Client: What surface of the target does this nanobody cover?

Consultant: A mostly helical patch of Lrs14, a helix-turn-helix transcriptional regulator from Sulfuracidifex, with hydrophobic side chains bordered by polar and charged ones. All structures and binding effects here are computed, not measured.

Client: The target sequence is: MNSQIEILDTARESIKCCYKISDTDFDCLVLLAKLGRPTSSEEMASVMNLSKTTVENSLKKLLDLDLIARQKSNDESRRIGRPKFIYTVSDELLNKIKEDLNRCAETIKNSISASS

The starting nanobody, numbered sequentially rather than by an antibody scheme, is: QVQLVESGGGLVQAGGSLRLSCAASGYIDDNTNFGWFRQAPGKEREGVAAMQEEIDFILYADSVKGRFTISRDKGKNTVYLQMDSLKPEDTATYYCAANSLGRGGTIDYQWGQGTQVTVSS

This is the structural model for those sequences.
Amino acid sequence: MNSQIEILDTARESIKCCYKISDTDFDCLVLLAKLGRPTSSEEMASVMNLSKTTVENSLKKLLDLDLIARQKSNDESRRIGRPKFIYTVSDELLNKIKEDLNRCAETIKNSISASS
Amino acid sequence: QVQLVESGGGLVQAGGSLRLSCAASGYIDDNTNFGWFRQAPGKEREGVAAMQEEIDFILYADSVKGRFTISRDKGKNTVYLQMDSLKPEDTATYYCAANSLGRGGTIDYQWGQGTQVTVSS
């Protein structure tokens, strides 16, 4: 967990550039990684002092990139009302990022080679 | 429930510094999130700094990043906002806030009364 956070922080600019995500989107990923447990968008918004809508927009981007996963709460039988979604970082997050960054780097190199 | 009282506001010249304090009393646990918000006349209240100390998570608004620092003294139950390199645009009422996740997933917010910060050019 600690080494995962350090790697994310070190690669912040590369990750943002290759995935085309904002600082807010990246901060949502880091928060989920630091919490290390299934977390609702409401809790994330309260920790970040952001609106639920802002956080959910970032979570949607992270979901589309397969950097996080979403599921319904496992405690639905104990709660009255509608189930809520909970979010976690994807399994093997660092392996996925490494593969994606490698692909991003190859695309850049191929663009330069094609022009020559 | 938490009670919050801000202090340390005032009038300061551009480029100056102020340190806001937020004395917290009542029930506080490791799941309590702290933050600072501000509201200038005619504008919506905006988040300035957020802190969840137990996971070492701190976040700043872009407009204050590098100039403002949030911190907490657990022994005094006090949250601080150190504001350096102040600009006239920082003029606002500053509010301390605390929140935690309630049962059923609701967020329980507590707000201080606010303290005025005025930055003259």
């Amino acid at each position: 967990m600690n080494s995962q956070i350090e790697i994310l922080d070190t690669a912040r600019e590369s990750i943002k550039c290759c995935y085309k995500i904002s600082d807010t989107d990246f901060d949502c990923l880091v928060l989920l990684a630091k919490l290390g447990r299934p977390t609702s968008s409401e809790e994330m918004a309260s920790v970040m002092n952001l609106s639920k809508t802002t956080v959910e927009n970032s979570l949607k981007k992270l979901l589309d990139l397969d950097l996080i996963a979403r599921q319904k709460s496992n405690d639905e039988s104990r709660r009255i009302g509608r189930p809520k979604f909970i979010y976690t970082v994807s399994d093997e997050l660092l392996n996925k990022i490494k593969e994606d960054l490698n692909r991003c780097a190859e695309t850049i190199k191929n663009s330069i080679s094609a022009s020559s | 429930q938490v009670q919050l009282v801000e202090s340390g506001g005032g009038l300061v010249q551009a480029g100056g510094s102020l340190r806001l304090s937020c004395a917290a009393s009542g029930y506080i646990d490791d799941n309590t999130n702290f933050g600072w918000f501000r509201q200038a006349p005619g504008k919506e209240r905006e988040g300035v700094a957020a802190m969840q100390e137990e996971i070492d998570f701190i976040l700043y608004a872009d407009s204050v990043k590098g100039r403002f620092t949030i911190s907490r003294d657990k022994g005094k139950n006090t949250v601080y906002l150190q504001m350096d390199s102040l600009k006239p645009e920082d003029t606002a009422t500053y509010y301390c806030a605390a929140n935690s996740l309630g049962r059923g997933g609701t967020i329980d917010y507590q707000w201080g009364q606010g303290t005025q910060v005025t930055v003259s050019s």

What happens with Asp56 to Phe, Leu101 to Phe and Tyr109 to Asn together?

Consultant: Expect a much weaker binder. Originally, CDR2's Asp56 has a backbone hydrogen bond with target Lys34, while in CDR3 Leu101 rests against target Glu43 and Tyr109 grazes Ala45 and Ser46. The variant cannot be placed reliably, and no single replacement can be blamed.

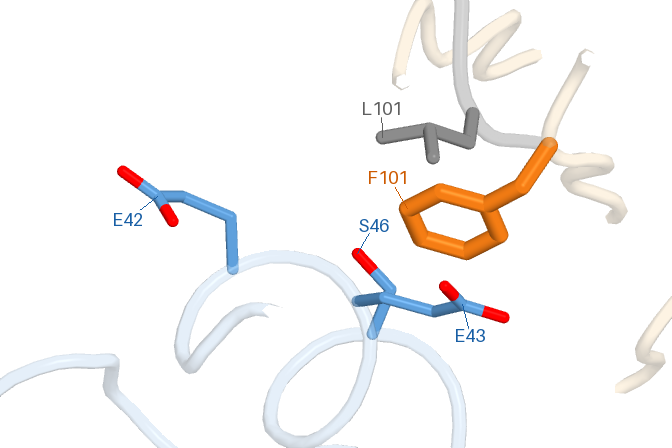
Leu101 to Phe near target Glu42, Glu43 and Ser46, with the old side chain gray, the new orange and target residues blue. The close-ups each come from a single predicted structure, whose polar contacts are dashed; the text goes by what most predictions agree on, which may be fewer bonds.

Client: And Phe57 to Tyr, in CDR2?

Consultant: This is expected to be a stronger binder, and it becomes the incumbent, the design to beat. Phe lies against target Leu31, Val47 and Met48. Tyr contacts Val30, Leu31, Lys34 and Val47 and hydrogen-bonds to the Asp27 backbone, so it plausibly adds a polar anchor while keeping a ring in the hydrophobic patch.

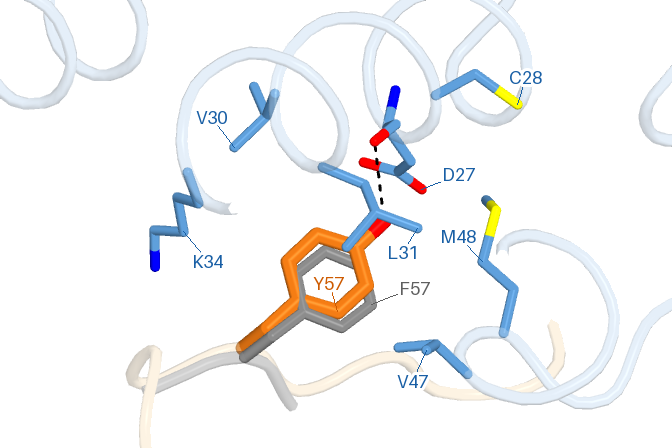
Phe57 to Tyr among target Asp27, Val30, Leu31, Lys34 and Val47.

Client: What about Gly105 to Tyr, in CDR3?

Consultant: A weaker binder is expected. Gly only brushes target Glu42, whereas Tyr lies against Glu42 and Lys84. The added contact doesn't explain the decline; perhaps the loop needs glycine's flexibility.

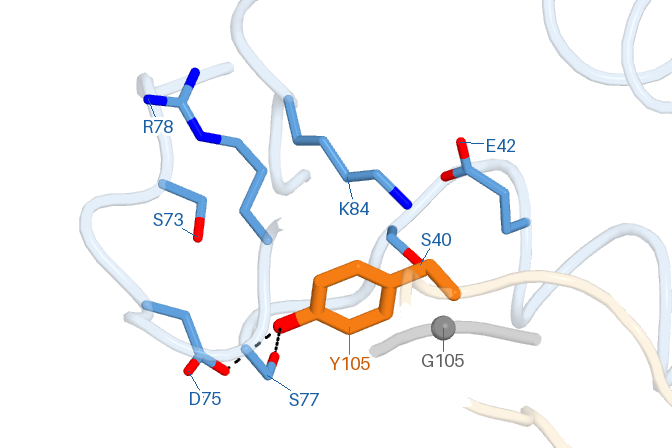
Gly105 to Tyr near target Glu42 and Lys84.

Client: Next door, Gly104 to Asp?

Consultant: Predicted binding is about unchanged, so the incumbent stays. Neither residue contacts the target consistently. Framework Lys65 no longer sits near the like charge of target Arg12, without evident benefit.

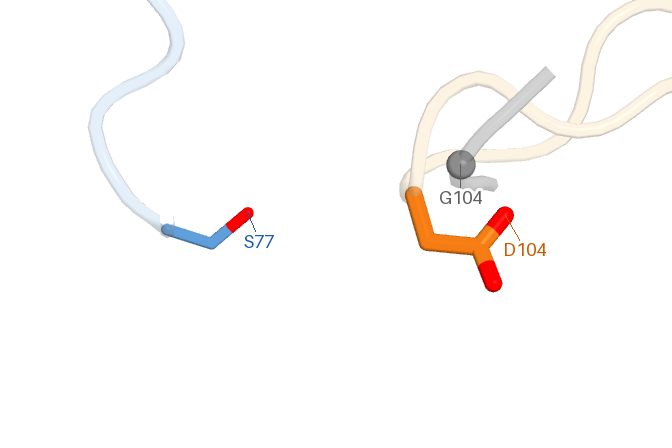
Gly104 to Asp near target Ser77.

Client: How does Ile55 to Glu fare, in CDR2?

Consultant: It is expected to be a far weaker binder. Ile lies against target Lys34 and Leu35, with a backbone hydrogen bond to Lys34. The Glu variant has no dependable placement. Despite the nearby lysine, a carboxylate is probably a poor substitute for hydrophobic contact with leucine.

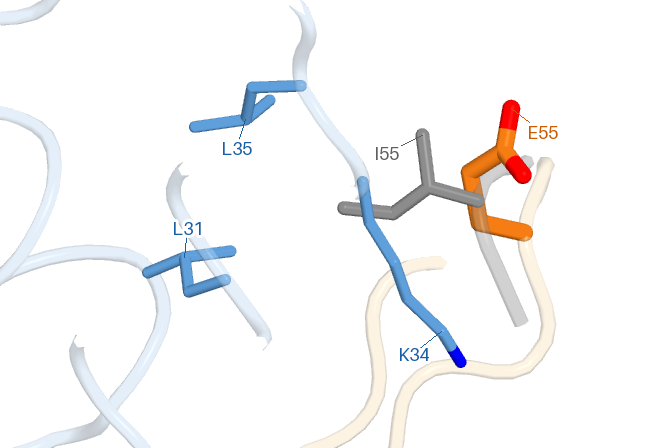
Ile55 to Glu, laid onto the earlier design's pose, beside target Leu31, Lys34 and Leu35.

Client: And Asn99 to Leu, in CDR3?

Consultant: Expect a much weaker binder. Asn touches target Ser46 and hydrogen-bonds to its backbone. Leu is similar in size but its side chain cannot make that bond, which may be why the complex becomes uncertain.

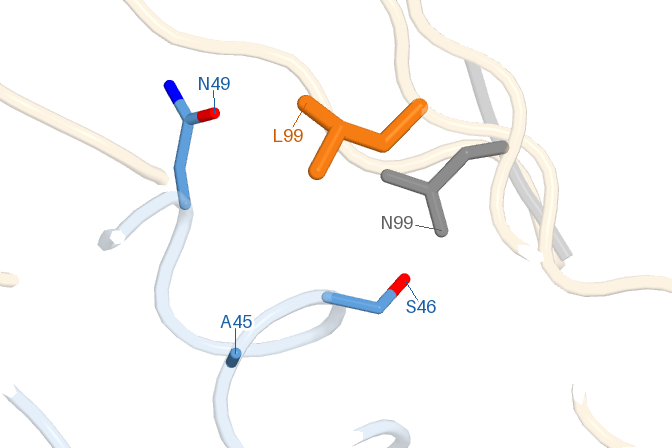
Asn99 to Leu beside target Ala45, Ser46 and Asn49.

Client: Suppose a step combines Ala50 to Val, Ile55 to Gly and Ile107 to Thr?

Consultant: The prediction is a far weaker binder. CDR2's Ala50 fits against target Met48 and Asn49, Ile55 against Lys34 and Leu35, and CDR3's Ile107 against Ser46. No reliable arrangement emerges afterward. Crowding at 50 or lost hydrophobic surface at 55 and 107 could each contribute.

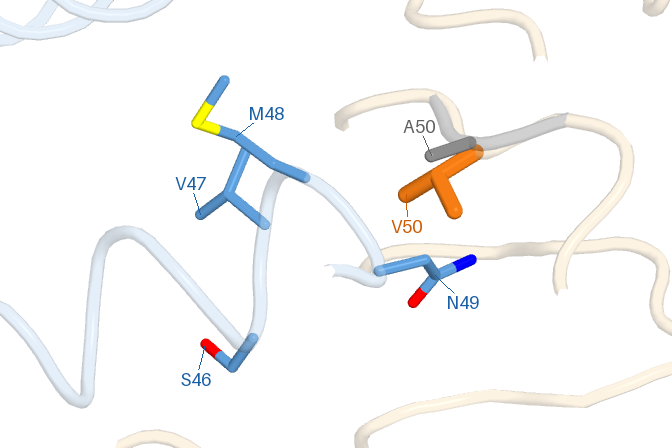
Ala50 to Val, laid onto the earlier design's pose, beside target Met48 and Asn49.

Client: What of Ala50 to Met, Ile55 to Tyr and Tyr57 to Val?

Consultant: That too is expected to be a much weaker binder, with its position unresolved. It adds bulk beside target Met48 and Leu35 while removing the ring that reaches Leu31 and Val47. Those effects cannot be separated.

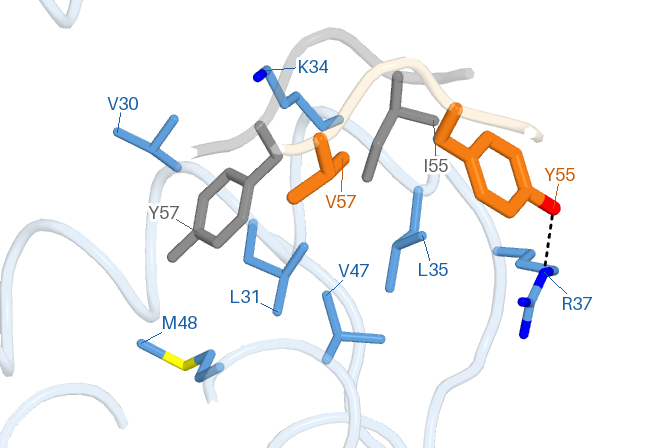
Tyr57 to Val and Ile55 to Tyr near target Leu31, Lys34, Leu35 and Val47.

Client: And Ile107 to Gly alone?

Consultant: A far weaker binder is expected. Ile's contact with target Ser46 disappears, and binder Asn99 trades its hydrogen bond to the Ser46 backbone for one with the side chain. Ile107 may both cover the serine and steady CDR3.

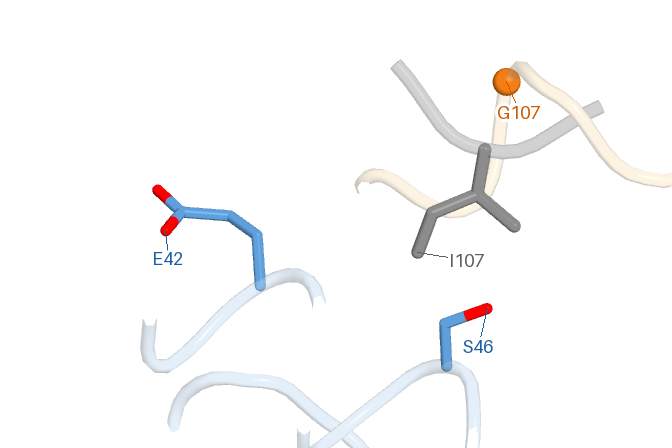
Ile107 to Gly near target Glu42 and Ser46.

Client: How about Ile55 to Val, Tyr57 to Phe and Ile107 to Thr?

Consultant: Together they give what should be a much weaker binder. Val still touches target Lys34 and Leu35, but the backbone hydrogen bond goes. Phe stays in the hydrophobic patch without the bond to Asp27. Thr loses steady contact with Ser46, though binder Asn99 gains a bond there. Several modest losses may add up.

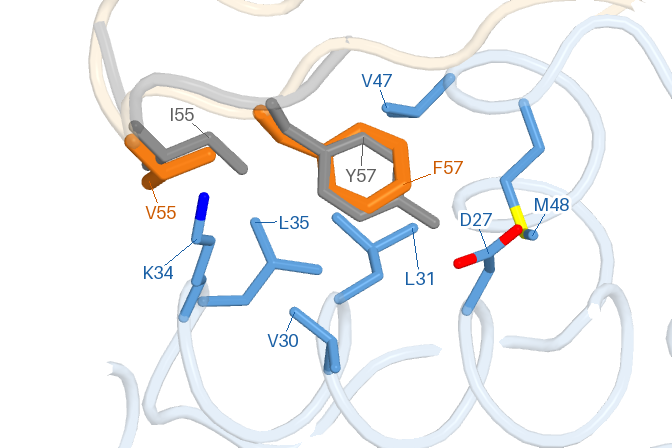
Tyr57 to Phe and Ile55 to Val near target Asp27, Leu31, Lys34 and Leu35.

Client: And Ala50 to Lys, Ile55 to Trp and Tyr57 to Val?

Consultant: Expect a far weaker binder, with no trustworthy placement. A long charged residue replaces the methyl beside target Met48, a bulky ring replaces Ile beside Leu35, and position 57 shrinks. Any of these could spoil the fit.

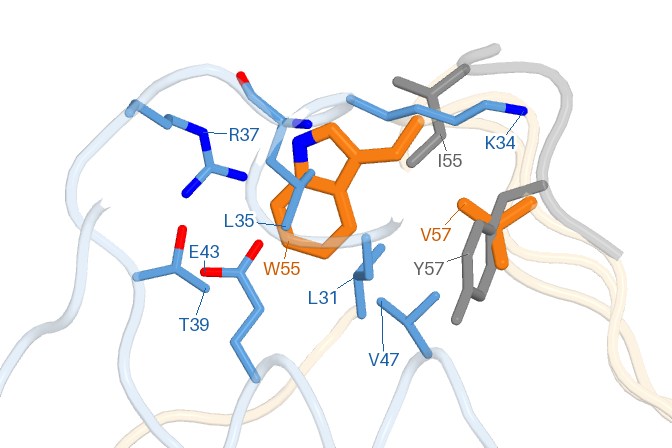
Tyr57 to Val and Ile55 to Trp, laid onto the earlier design's pose, near target Leu31, Lys34, Leu35 and Val47.

Client: What does Tyr57 to Asn do by itself?

Consultant: It is expected to make a much weaker binder. Tyr spans target Val30, Leu31, Lys34 and Val47, whereas Asn leaves the complex poorly defined. Asn can hydrogen-bond, but probably lacks the reach and nonpolar surface this patch needs.

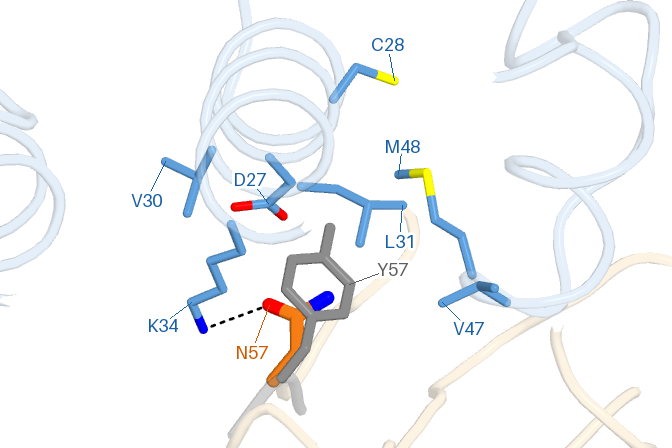
Tyr57 to Asn among target Asp27, Val30, Leu31 and Val47.

Client: And Leu59 to His, in CDR2?

Consultant: A stronger binder is expected, and this becomes the incumbent. Leu touches target Asp27 and Met48. His keeps both, adds Thr24 and Leu50, and hydrogen-bonds to Asp27. A ring with polar nitrogens seems well suited to this boundary between acidic and hydrophobic residues. Binder Lys65 also gains contact with target Asp23.

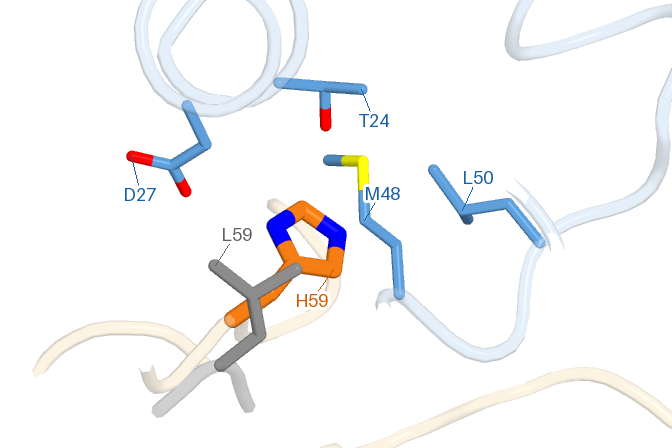
Leu59 to His among target Thr24, Asp27, Met48 and Leu50.

Client: With His59 present, what about Gly105 to Tyr?

Consultant: Here it is expected to be a far weaker binder. Gly's faint contact with target Glu42 gives way to an equally faint one with Lys84. Binder Asn33 and Asn99 lose hydrogen bonds to target Ser46 and Asn49, respectively, and Leu101 leaves Glu42. Again, the loop may be disturbed.

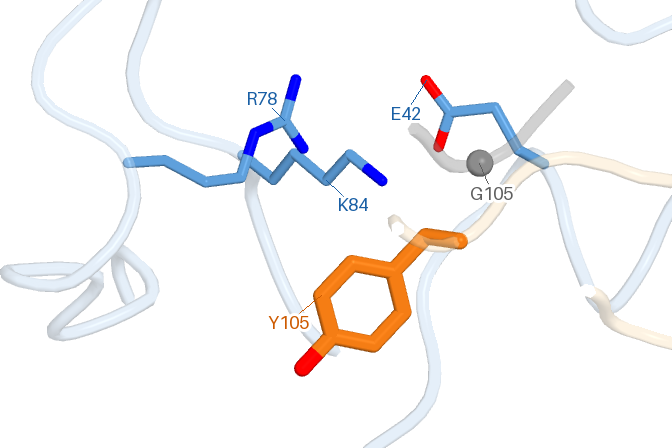
Gly105 to Tyr near target Glu42, Arg78 and Lys84.

Client: And His59 to Asn?

Consultant: The expectation is a much weaker binder. His bonds to target Asp27 while touching Thr24, Met48 and Leu50; with Asn, no convincing complex emerges. Since Leu is tolerated, polarity alone seems insufficient, and size probably matters.

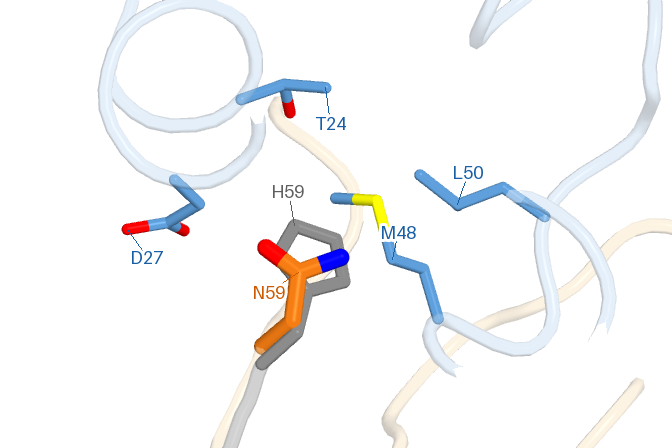
His59 to Asn among target Thr24, Asp27, Met48 and Leu50.

Client: What about Gln52 to Arg, Tyr57 to Phe and Gly104 to Asp?

Consultant: This is expected to be a stronger binder, and all three carry into the new incumbent. In CDR2, Gln52 touches target Val47, whereas Arg sits near the like charge of Arg37. Phe57 keeps Tyr's neighbors but loses the Asp27 hydrogen bond. Position 104 grazes target Arg78 instead of Lys84. Binder Ile55 gains contact with Lys34, while Asn33, Asn99 and Leu101 lose the same contacts as with Tyr105. These changes don't explain the gain, and no replacement can be credited alone.

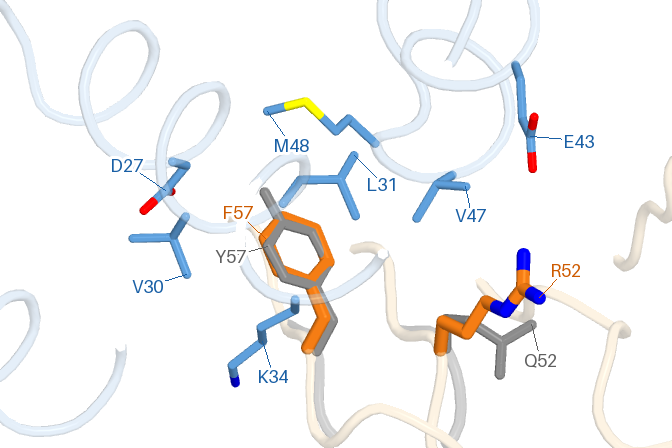
Tyr57 to Phe and Gln52 to Arg near target Asp27, Leu31, Glu43 and Val47.

Client: And Ala50 to Met alone?

Consultant: Expect a far weaker binder. Ala touches target Met48 and Asn49; Met touches Val47 and Asn49. Binder Arg52 and Leu101 gain contacts with target Val47 and Glu43, but framework Ala49 loses its backbone hydrogen bond with target Asn49. The larger side chain probably pries the backbones apart.

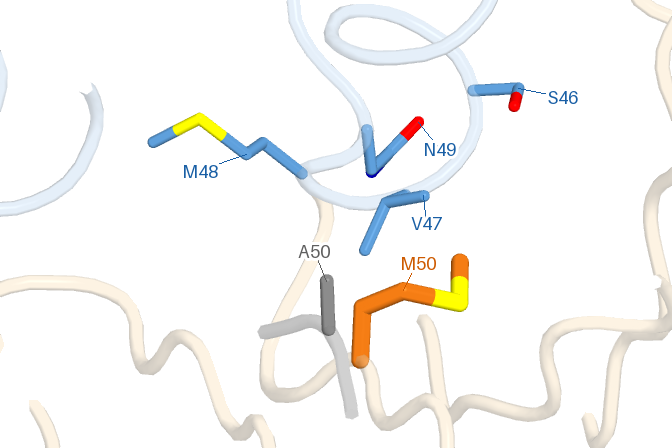
Ala50 to Met beside target Val47, Met48 and Asn49.

Client: Which design comes out best overall?

Consultant: The one carrying Gln52 to Arg, Leu59 to His and Gly104 to Asp, with position 57 back at Phe. It is expected to be a much stronger binder than the start, and its interface is modelled with confidence.

Its sequence is: QVQLVESGGGLVQAGGSLRLSCAASGYIDDNTNFGWFRQAPGKEREGVAAMREEIDFIHYADSVKGRFTISRDKGKNTVYLQMDSLKPEDTATYYCAANSLGRDGTIDYQWGQGTQVTVSS

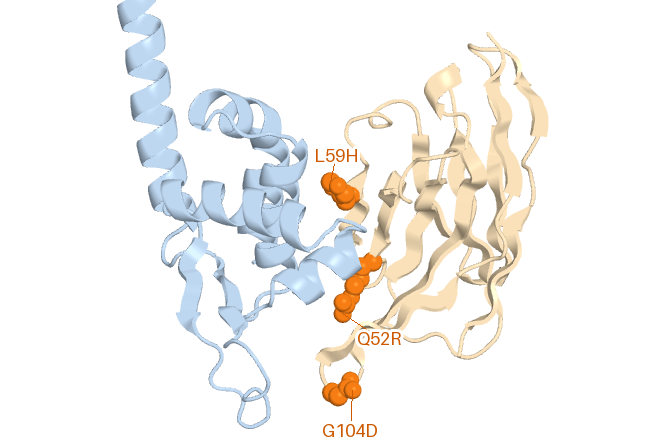
The final complex, with the target pale blue, the binder pale orange and side chains that differ from the start as orange spheres.

Client: So what does this target want from a binder?

Consultant: The predictions favor an interface centered on CDR2. Position 57 wants an aromatic ring, Phe or Tyr, over target Leu31, Val47 and Met48. His59 suits Asp27 and its neighbors, Ile55 covers Lys34 and Leu35, and a small Ala50 leaves room for the backbone bond to target Asn49. In CDR3, they favor hydrogen-bonding Asn99 and hydrophobic Ile107 at target Ser46, with Gly kept at 105. They disfavor bulk at 50 or 105, Glu at 55, Asn at 57 or 59, Leu at 99, and stripping the side chain from 107.